The target is the copper chaperone CopZ from the Bacteroidota/Chlorobiota group.

Target sequence: MLTIIKSEKRVQVWVFKTNIRFKKDLLLIAPLLNRTSAILNWNVDRGDVDKVLRIESLHLQAQQIIDLVQQAGYHCEELPD

Starting antibody Fv, numbered sequentially along each chain: VH: DVKLVESGGGLVKPGGSLKLSCAASGFTFSDYWMSWVRQTPEKRLEWVAIIRKDGSQKYYSDSVKGRFTISRDNAKNTLYLQMSSLKSEDTAMYYCTRREYASYDPGYKSYWGQGTSVTVSS VL: DIQMTQSPASLSASVGETVTITCRASGNILLQLAWYQQKQGKSPQLLVYNAYRLADGVPSRFSGSGSGTQYSLKINSLQPEDFGSYYCQHKLFYPWTFGGGTKLEIK

Predicted complex (target, then binder):
């Protein structure tokens, strides 16, 4: 189905459950996420039980983000909503 | 129409400095990440640097890190490249580019200026 | 850093022929690859982004393909205006590195 919208949103928001728990984990993951050019903004809510990683991306899909985070050695799975 | 105009190039001796400018018009400059790309006399393309739309993040190629500084003035719609400790291998045409950032844009097209020439020689 | 190896460095072909240019990345770039065309005396122009999507105004005789570390640009039914140089660039991580370029000459 073709969607006719006057303004199409190309930036997508993804949320993930992770095990990014400690400050040392942020120090390890931050360089990867910051140098990933299609990730425009990100944050981790380490106070959340799921250690929620929020990603704003341009062109990267959820599985590609999961692959990147897992290659860095962290658990990453898309949260259902 | 989107327009990017580079200036500030010239002939400089090794160890010298230059500051390049890129005047932007035809779009909301502060909505876009901006980049510098250079083309050597051998026609190789080399990405140089990029700056976040608000100036808060900057990234550099390894070949210029520590010697070049990218900056922007969103009130003047101008991108800058401060080049220091110049070497002969910095000889190139320097292009200003707008990132193909399309949050609100239904199209996808790159925009490059005409370039400004930098020659580093004794 | 991810390095891009582009081949061939130069290519001659006749109008109407189909040509293919390839790029290999030193690591998985997750389809974050662009192709540029540069005509003599002009700045580069985007042809393909995300490995397979055509930029605005690019004729459908251009197509990109590939995945992982191996990518290709194909030009079907070569036209006289396709003469020039072609570059790939990965855009997964900073730094955004380019391939060495391919000079396409029309016989």
């Amino acid at each position: 189905m073709l969607t006719i919208i006057k303004s199409e949103k190309r930036v997508q928001v993804w949320v993930f459950k992770t095990n990014i728990r400690f400050k040392k984990d942020l120090l390890l993951i931050a360089p990867l996420l910051n140098r990933t050019s299609a990730i425009l903004n990100w944050n981790v809510d380490r106070g959340d039980v799921d250690k929620v990683l929020r990603i704003e991306s341009l062109h990267l899909q959820a599985q590609q983000i999961i692959d990147l985070v897992q290659q860095a050695g962290y658990h990453c799975e898309e949260l259902p909503d | 129409d989107v327009k990017l105009v580079e200036s500030g190039g010239g002939l400089v001796k090794p160890g010298g400095s230059l500051k390049l400018s890129c005047a932007a018009s035809g779009f909301t400059f502060s909505d876009y990440w901006m980049s510098w790309v250079r083309q050597t006399p051998e026609k190789r393309l080399e990405w140089v640097a990029i700056i976040r739309k608000d100036g808060s993040q900057k990234y550099y190629s390894d070949s210029v890190k520590g010697r070049f500084t990218i900056s922007r003035d969103n009130a003047k719609n101008t991108l800058y490249l401060q080049m220091s400790s110049l070497k002969s291998e910095d000889t190139a045409m320097y292009y200003c580019t707008r990132r193909e950032y399309a949050s609100y844009d239904p199209g996808y097209k790159s925009y490059w200026g005409q370039g400004t020439s930098v020659t580093v020689s004794s | 850093d991810i390095q891009m190896t582009q081949s061939p460095a130069s290519l001659s072909a006749s109008v109407g022929e189909t040509v293919t240019i390839t790029c290999r990345a030193s690591g998985n770039i997750l389809l974050q690859l662009a192709w540029y065309q540069q005509k003599q005396g002009k700045s580069p122009q985007l042809l393909v982004y995300n490995a397979y999507r055509l930029a605005d105004g690019v004729p459908s005789r251009f197509s990109g393909s590939g995945s992982g570390t191996q990518y290709s640009l194909k030009i079907n039914s070569l036209q006289p205006e396709d003469f020039g140089s072609y570059y790939c660039q990965h855009k997964l991580f900073y730094p955004w590195t380019f391939g060495g370029g391919t000079k396409l000459e029309i016989k």

All structures and binding outcomes here come from computation, and none has been tested by experiment.

The first design makes two heavy-chain substitutions, R to Y at position 52 in CDR-H2 and Y to S at position 108 in CDR-H3. In the starting antibody, R52 hydrogen bonds to the backbone of target L40 and to target N41, while Y108 rests against target H59. The result is a far poorer predicted binder. The antibody can no longer be placed reliably on the target, so its new contacts are unknown. Tyrosine lacks the flexible reach and multiple hydrogen-bond donors of arginine, and serine is much smaller than the ring it replaces. Either change could be responsible.

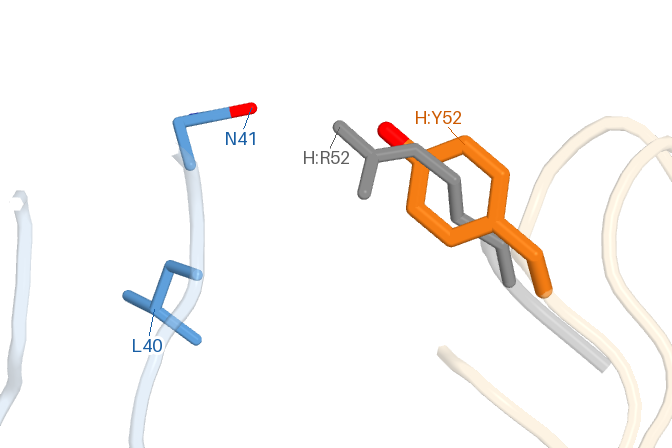
Heavy-chain R to Y at position 52 near target L40 and N41, with the old side chain in gray, the new one in orange and target residues in blue. Dashes in these pictures mark polar contacts in a single prediction; the description keeps to bonds found in a majority of the models.

Working again from the starting antibody, we change G to R at position 107 of the heavy chain. This CDR-H3 glycine makes no consistent contact with the target. Predicted binding is reduced, and the modelled complex has no dependable arrangement. With no contact to lose, the cause may lie in the loop itself: glycine allows backbone angles that other residues resist, and arginine needs much more room.

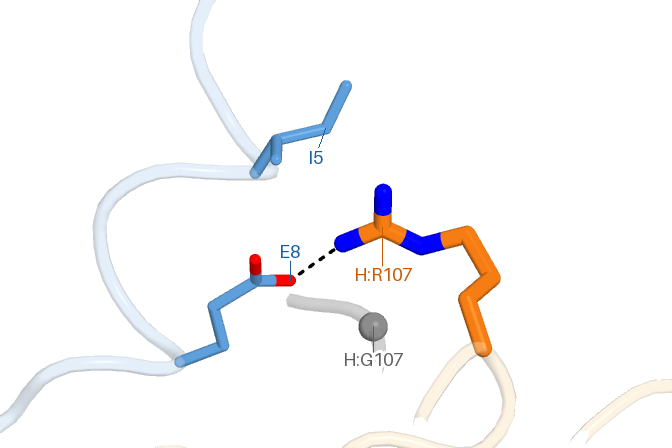
Heavy-chain G to R at position 107, shown with target I5 and E8.

Next comes Y to L at position 108 of the heavy chain, replacing only the ring that lies against target H59. Predicted binding is essentially unchanged, and the starting antibody remains the running best. The leucine makes no lasting contact with the target, so the tyrosine's contact seems dispensable. This turns suspicion toward position 52 in the first design, although leucine and serine may not be equally tolerated at 108.

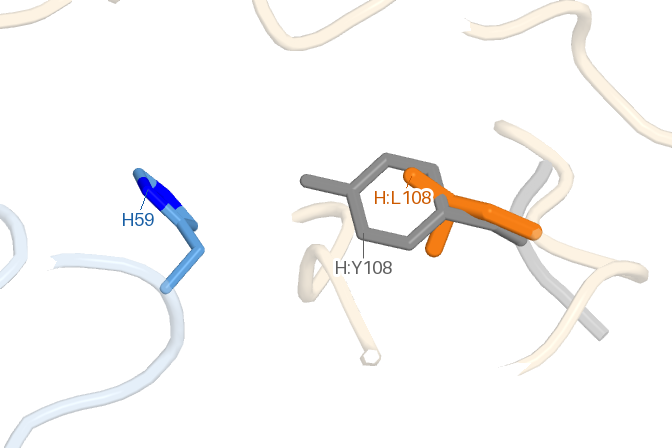
Heavy-chain Y to L at position 108, beside target H59.

In CDR-H2, heavy-chain Y59 hydrogen bonds to the backbone of target N34. The substitution is Y to L at position 59. Predicted affinity falls steeply, and no trustworthy binding geometry emerges. Leucine has no hydroxyl to offer the target backbone and cannot reproduce a flat ring. The loss of the bond, the change in shape or both may account for the fall.

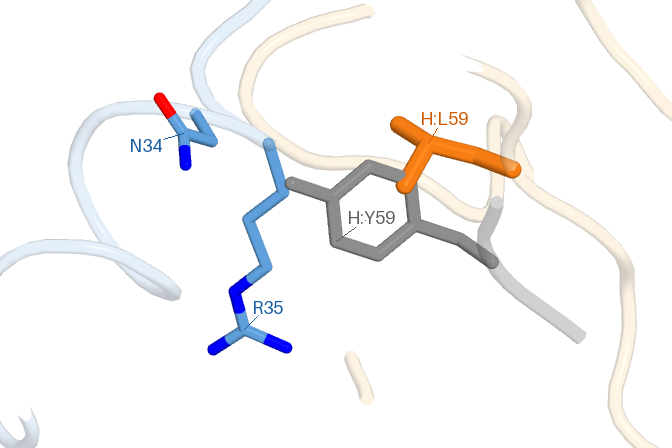
Heavy-chain Y to L at position 59, with target N34 and R35.

The next design combines A to G at position 102 of the heavy chain with Q to E at position 32 of the light chain. A102, in CDR-H3, only grazes target R10 and L58, and Q32, in CDR-L1, sits against target L60. The modelled interaction gets stronger, and this design becomes the running best with both substitutions carried forward.

G102 has no regular contact with the target. E32 keeps the L60 contact, leans on target H59 and hydrogen bonds to both H59 and Q64. Elsewhere, heavy-chain Y101 gains a contact with target K9, while H59 loses its contact with heavy-chain Y108 and its hydrogen bond with light-chain N50. A carboxylate is a good acceptor for histidine and glutamine donors, which makes E32 an attractive explanation. The glycine may also help CDR-H3 settle, however, and the two effects cannot be separated.

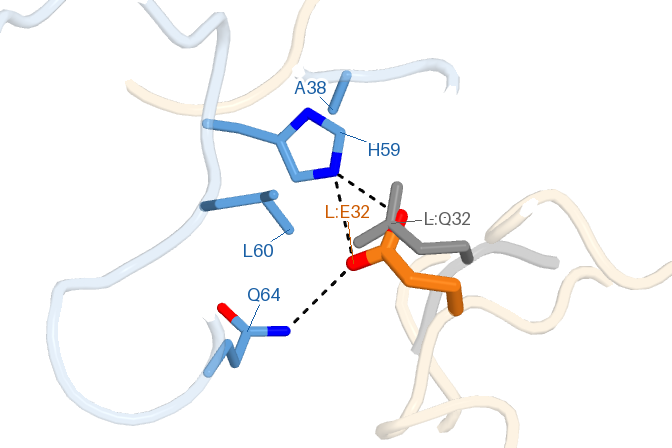
Light-chain Q to E at position 32, among target A38, H59, L60 and Q64.

On this new background we try N to V at position 50 of the light chain, a CDR-L2 residue that now just brushes target H59. The design scores below the running best. Valine does sit against H59, but the antibody moves on the target. Light-chain E32 stops resting on H59, and heavy-chain W33 and Y101 lose their contacts with target L40 and K9, respectively. A branched, nonpolar side chain here appears to win a local contact at the expense of the wider fit.

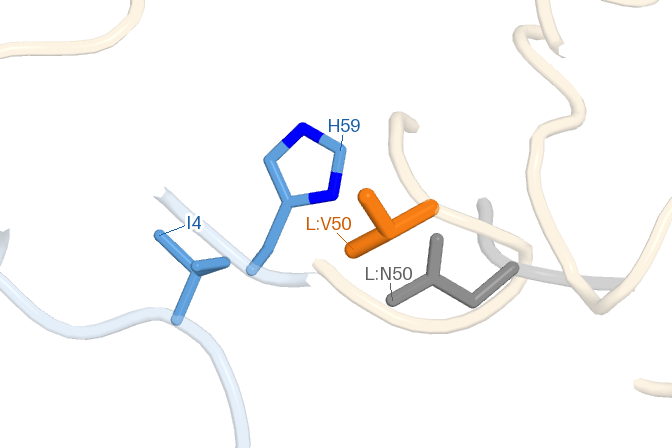
Light-chain N to V at position 50, shown with target I4 and H59.

Heavy-chain W33, in CDR-H1, lies against target L40, and the substitution here is W to F at position 33. Predicted affinity rises, so F33 joins the running best. Phenylalanine preserves the L40 contact, and heavy-chain R52 now presses against that leucine too. The smaller ring probably supplies enough hydrophobic surface while leaving space for the arginine to move closer.

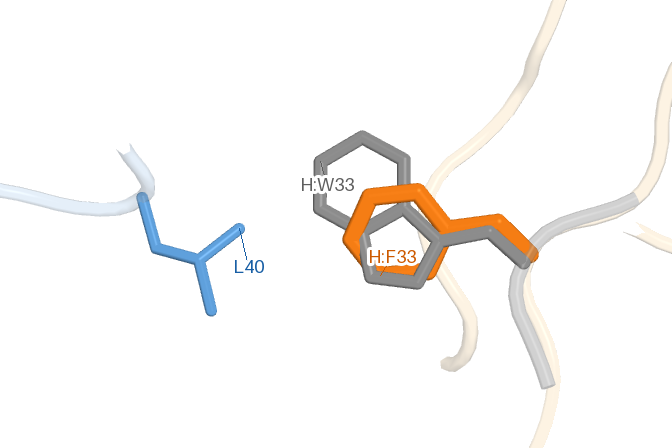
Heavy-chain W to F at position 33, next to target L40.

We then pair F to Y at position 33 of the heavy chain with L to I at position 92 of the light chain. F33 touches target L40. L92, in CDR-L3, uses its backbone to hydrogen bond with both the backbone and the side chain of target S37. This design is a poorer predicted binder than the running best, and neither substitution is kept.

Y33 still meets L40, but heavy-chain R52 no longer nestles against that residue. I92 retains only the backbone-to-backbone bond with S37. The added hydroxyl might crowd the arginine, and isoleucine, which branches close to the main chain, might distort the loop. The design does not reveal which matters more.

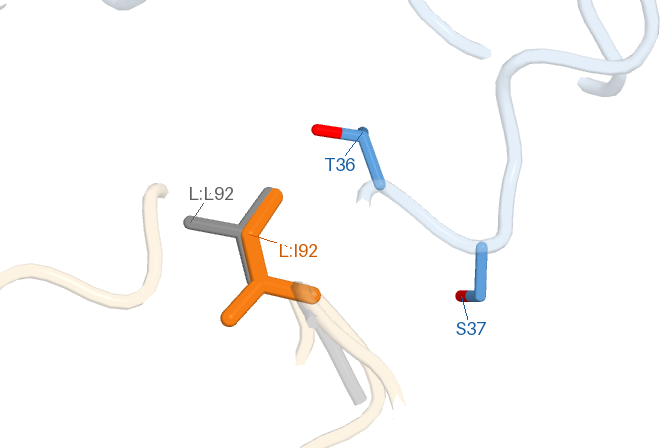
Light-chain L to I at position 92, with target T36 and S37.

The substitution Y to F at position 101 of the heavy chain takes the hydroxyl off a CDR-H3 ring that touches target K9 and L58. Predicted binding holds about level, and the running best keeps its tyrosine. F101 stays against L58 but loses K9, which suggests that the hydroxyl and the lysine contact add little here.

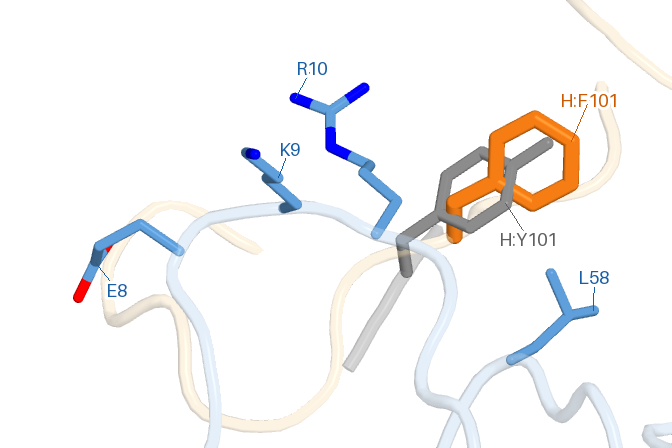
Heavy-chain Y to F at position 101, shown with target E8, K9, R10 and L58.

In CDR-L3, light-chain W96 both lies against target S37 and hydrogen bonds to it. With W to Y at position 96, the modelled interaction gets weaker. Tyrosine makes the same kinds of contact with S37, so the contacts alone do not explain the difference. The larger indole may fill the space better or hold its donor at a better angle.

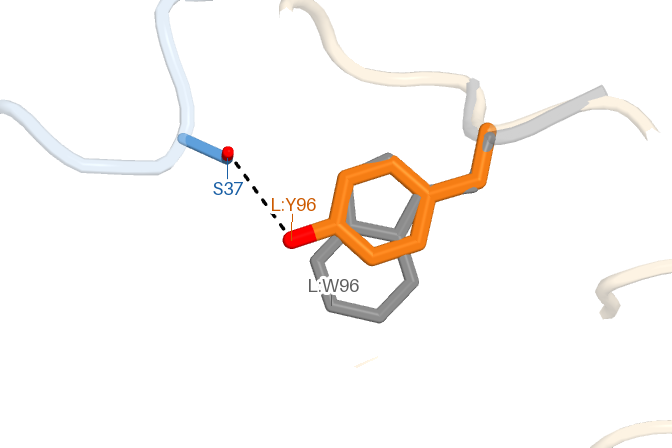
Light-chain W to Y at position 96, beside target S37.

Another design makes the substitution Y to G at position 32 of the heavy chain, where the CDR-H1 tyrosine has no persistent target contact. Predicted affinity falls. Glycine makes no contact either, but the antibody sits differently, and heavy-chain R99 loses its hydrogen bond to the backbone of target S37. The ring may brace the neighbouring loops, a way for a residue to matter without touching the target.

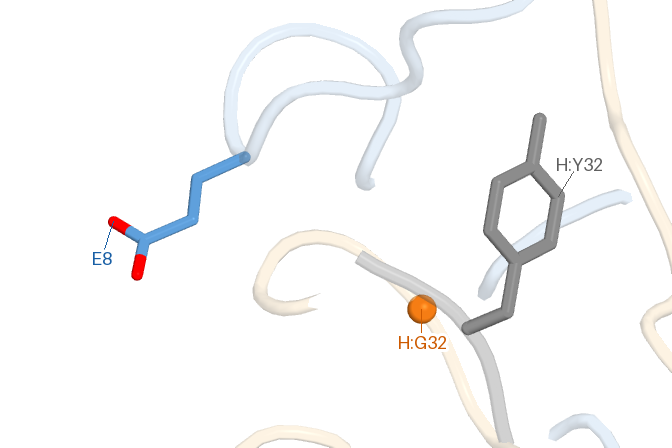
Heavy-chain Y to G at position 32, shown with target E8.

Heavy-chain K53, in CDR-H2, also lacks a regular partner on the target, and we change K to S at position 53. The design scores about level with the running best and is not carried forward. Serine finds no partner either, so neither the length nor the charge of the lysine seems important.

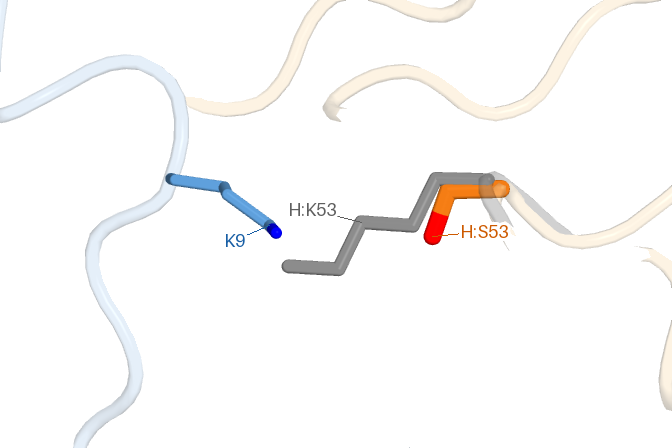
Heavy-chain K to S at position 53, shown with target K9.

Back in CDR-L3, the substitution is Y to H at position 94 of the light chain. Y94 forms a backbone-to-backbone hydrogen bond with target R35 and rests against target S37. Predicted binding is sharply reduced, and the placement of the antibody becomes uncertain. Histidine could in principle make the same backbone bond, so the side chain is the likely issue. A smaller, more polar ring may fail to hold the loop against the target.

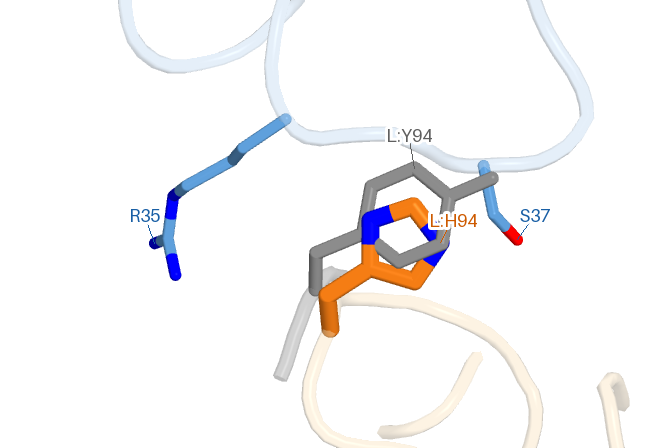
Light-chain Y to H at position 94, with target R35 and S37.

Now consider E to L at position 32 of the light chain. The glutamate hydrogen bonds to target H59 and Q64 and lies against H59 and L60. This design scores far below the running best. Leucine keeps only the L60 contact, and the antibody changes position. Heavy-chain Y101 and Y108 now touch H59, and heavy-chain Y59 bonds to the backbone of target N34, as it does in the starting antibody. Meanwhile heavy-chain R52 stops lying against target L40, light-chain L92 loses its bond to the target S37 side chain, and light-chain F93 leaves target T36. The glutamate's polar end probably anchors the antibody in a way that hydrophobic contact cannot.

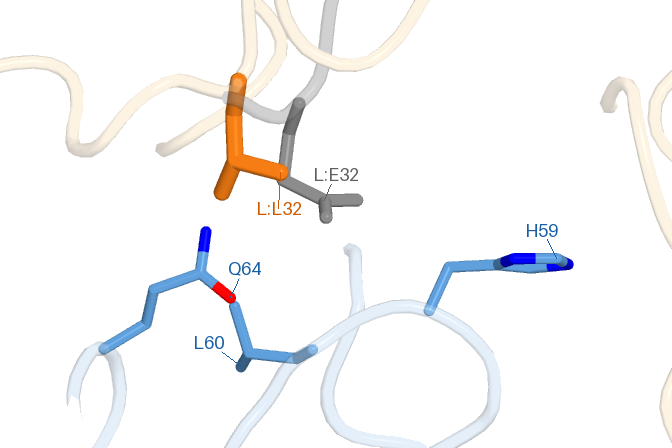
Light-chain E to L at position 32, near target H59, L60 and Q64.

Light-chain F93, in CDR-L3, touches target L32, R35, T36 and L68. We substitute F to L at position 93. Predicted binding is improved, and this design becomes the running best. Leucine gives up L68 but keeps the other contacts. Around target R35, light-chain Y94 adds a hydrogen bond from its backbone and the framework residue light-chain D1 forms a salt bridge. Heavy-chain Y32 also comes to rest on target K9. The smaller hydrophobic side chain may let the loop seat more closely, with benefits beyond the substituted position.

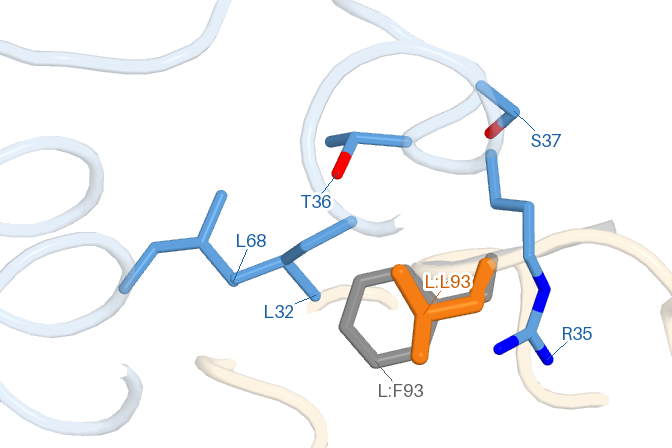
Light-chain F to L at position 93, among target L32, R35, T36, S37 and L68.

With L93 in place, W to Y at position 96 of the light chain is tried again. The tryptophan still touches and hydrogen bonds to target S37. As before, the result is a poorer predicted binder, although tyrosine preserves both interactions. Seeing this on two backgrounds supports a preference for tryptophan, even though the contacts do not show why.

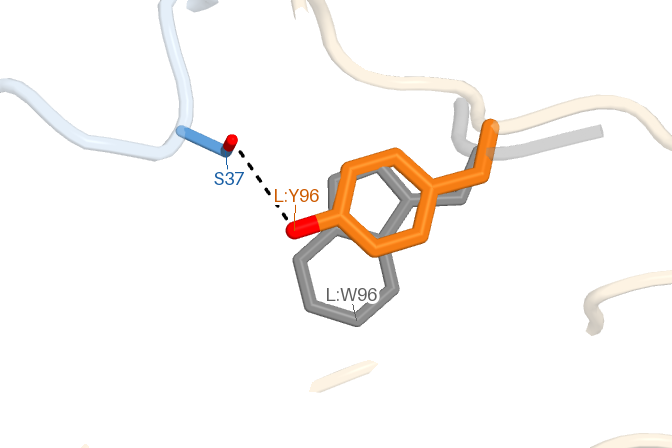
Light-chain W to Y at position 96 on the L93 background, with target S37.

The best design overall carries heavy-chain W to F at position 33 and A to G at position 102, together with light-chain Q to E at position 32 and F to L at position 93. It is a far better predicted binder than the starting antibody, and its modelled interface is moderately confident.

Its sequence: VH: DVKLVESGGGLVKPGGSLKLSCAASGFTFSDYFMSWVRQTPEKRLEWVAIIRKDGSQKYYSDSVKGRFTISRDNAKNTLYLQMSSLKSEDTAMYYCTRREYGSYDPGYKSYWGQGTSVTVSS VL: DIQMTQSPASLSASVGETVTITCRASGNILLELAWYQQKQGKSPQLLVYNAYRLADGVPSRFSGSGSGTQYSLKINSLQPEDFGSYYCQHKLLYPWTFGGGTKLEIK

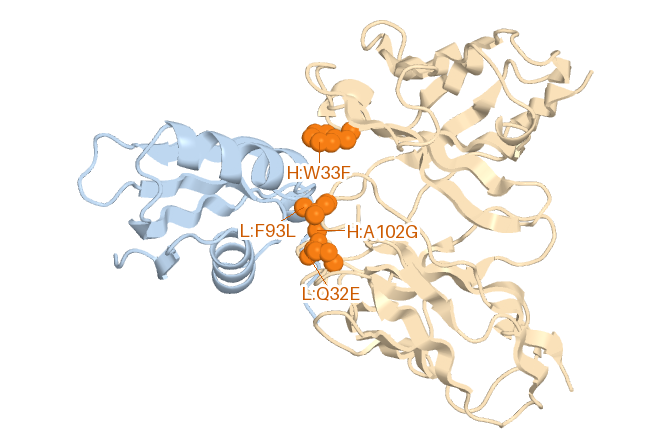
The whole final complex, with the target in pale blue, the antibody in pale orange and side chains that differ from the start as orange spheres.

The predictions favor a binder that holds target R35 to S37 with CDR-L3, largely through backbone hydrogen bonds from light-chain positions 91 to 94, supported by heavy-chain R99. In this light-chain loop they prefer leucine to phenylalanine at 93, tyrosine at 94 and tryptophan at 96. Target H59 and Q64 suit a hydrogen-bond acceptor such as glutamate at light-chain 32. Target L40 suits a modest, nonpolar ring at heavy-chain 33, with R52 alongside. Heavy-chain Y101 covers target L58, where phenylalanine serves about equally well, and heavy-chain 53 and 108 also tolerate some change.

The same predictions argue against leucine at light-chain 32 or heavy-chain 59, valine at light-chain 50 and histidine at light-chain 94. They also favor keeping heavy-chain G107 and Y32, whose likely role is to preserve the shape of the binding loops.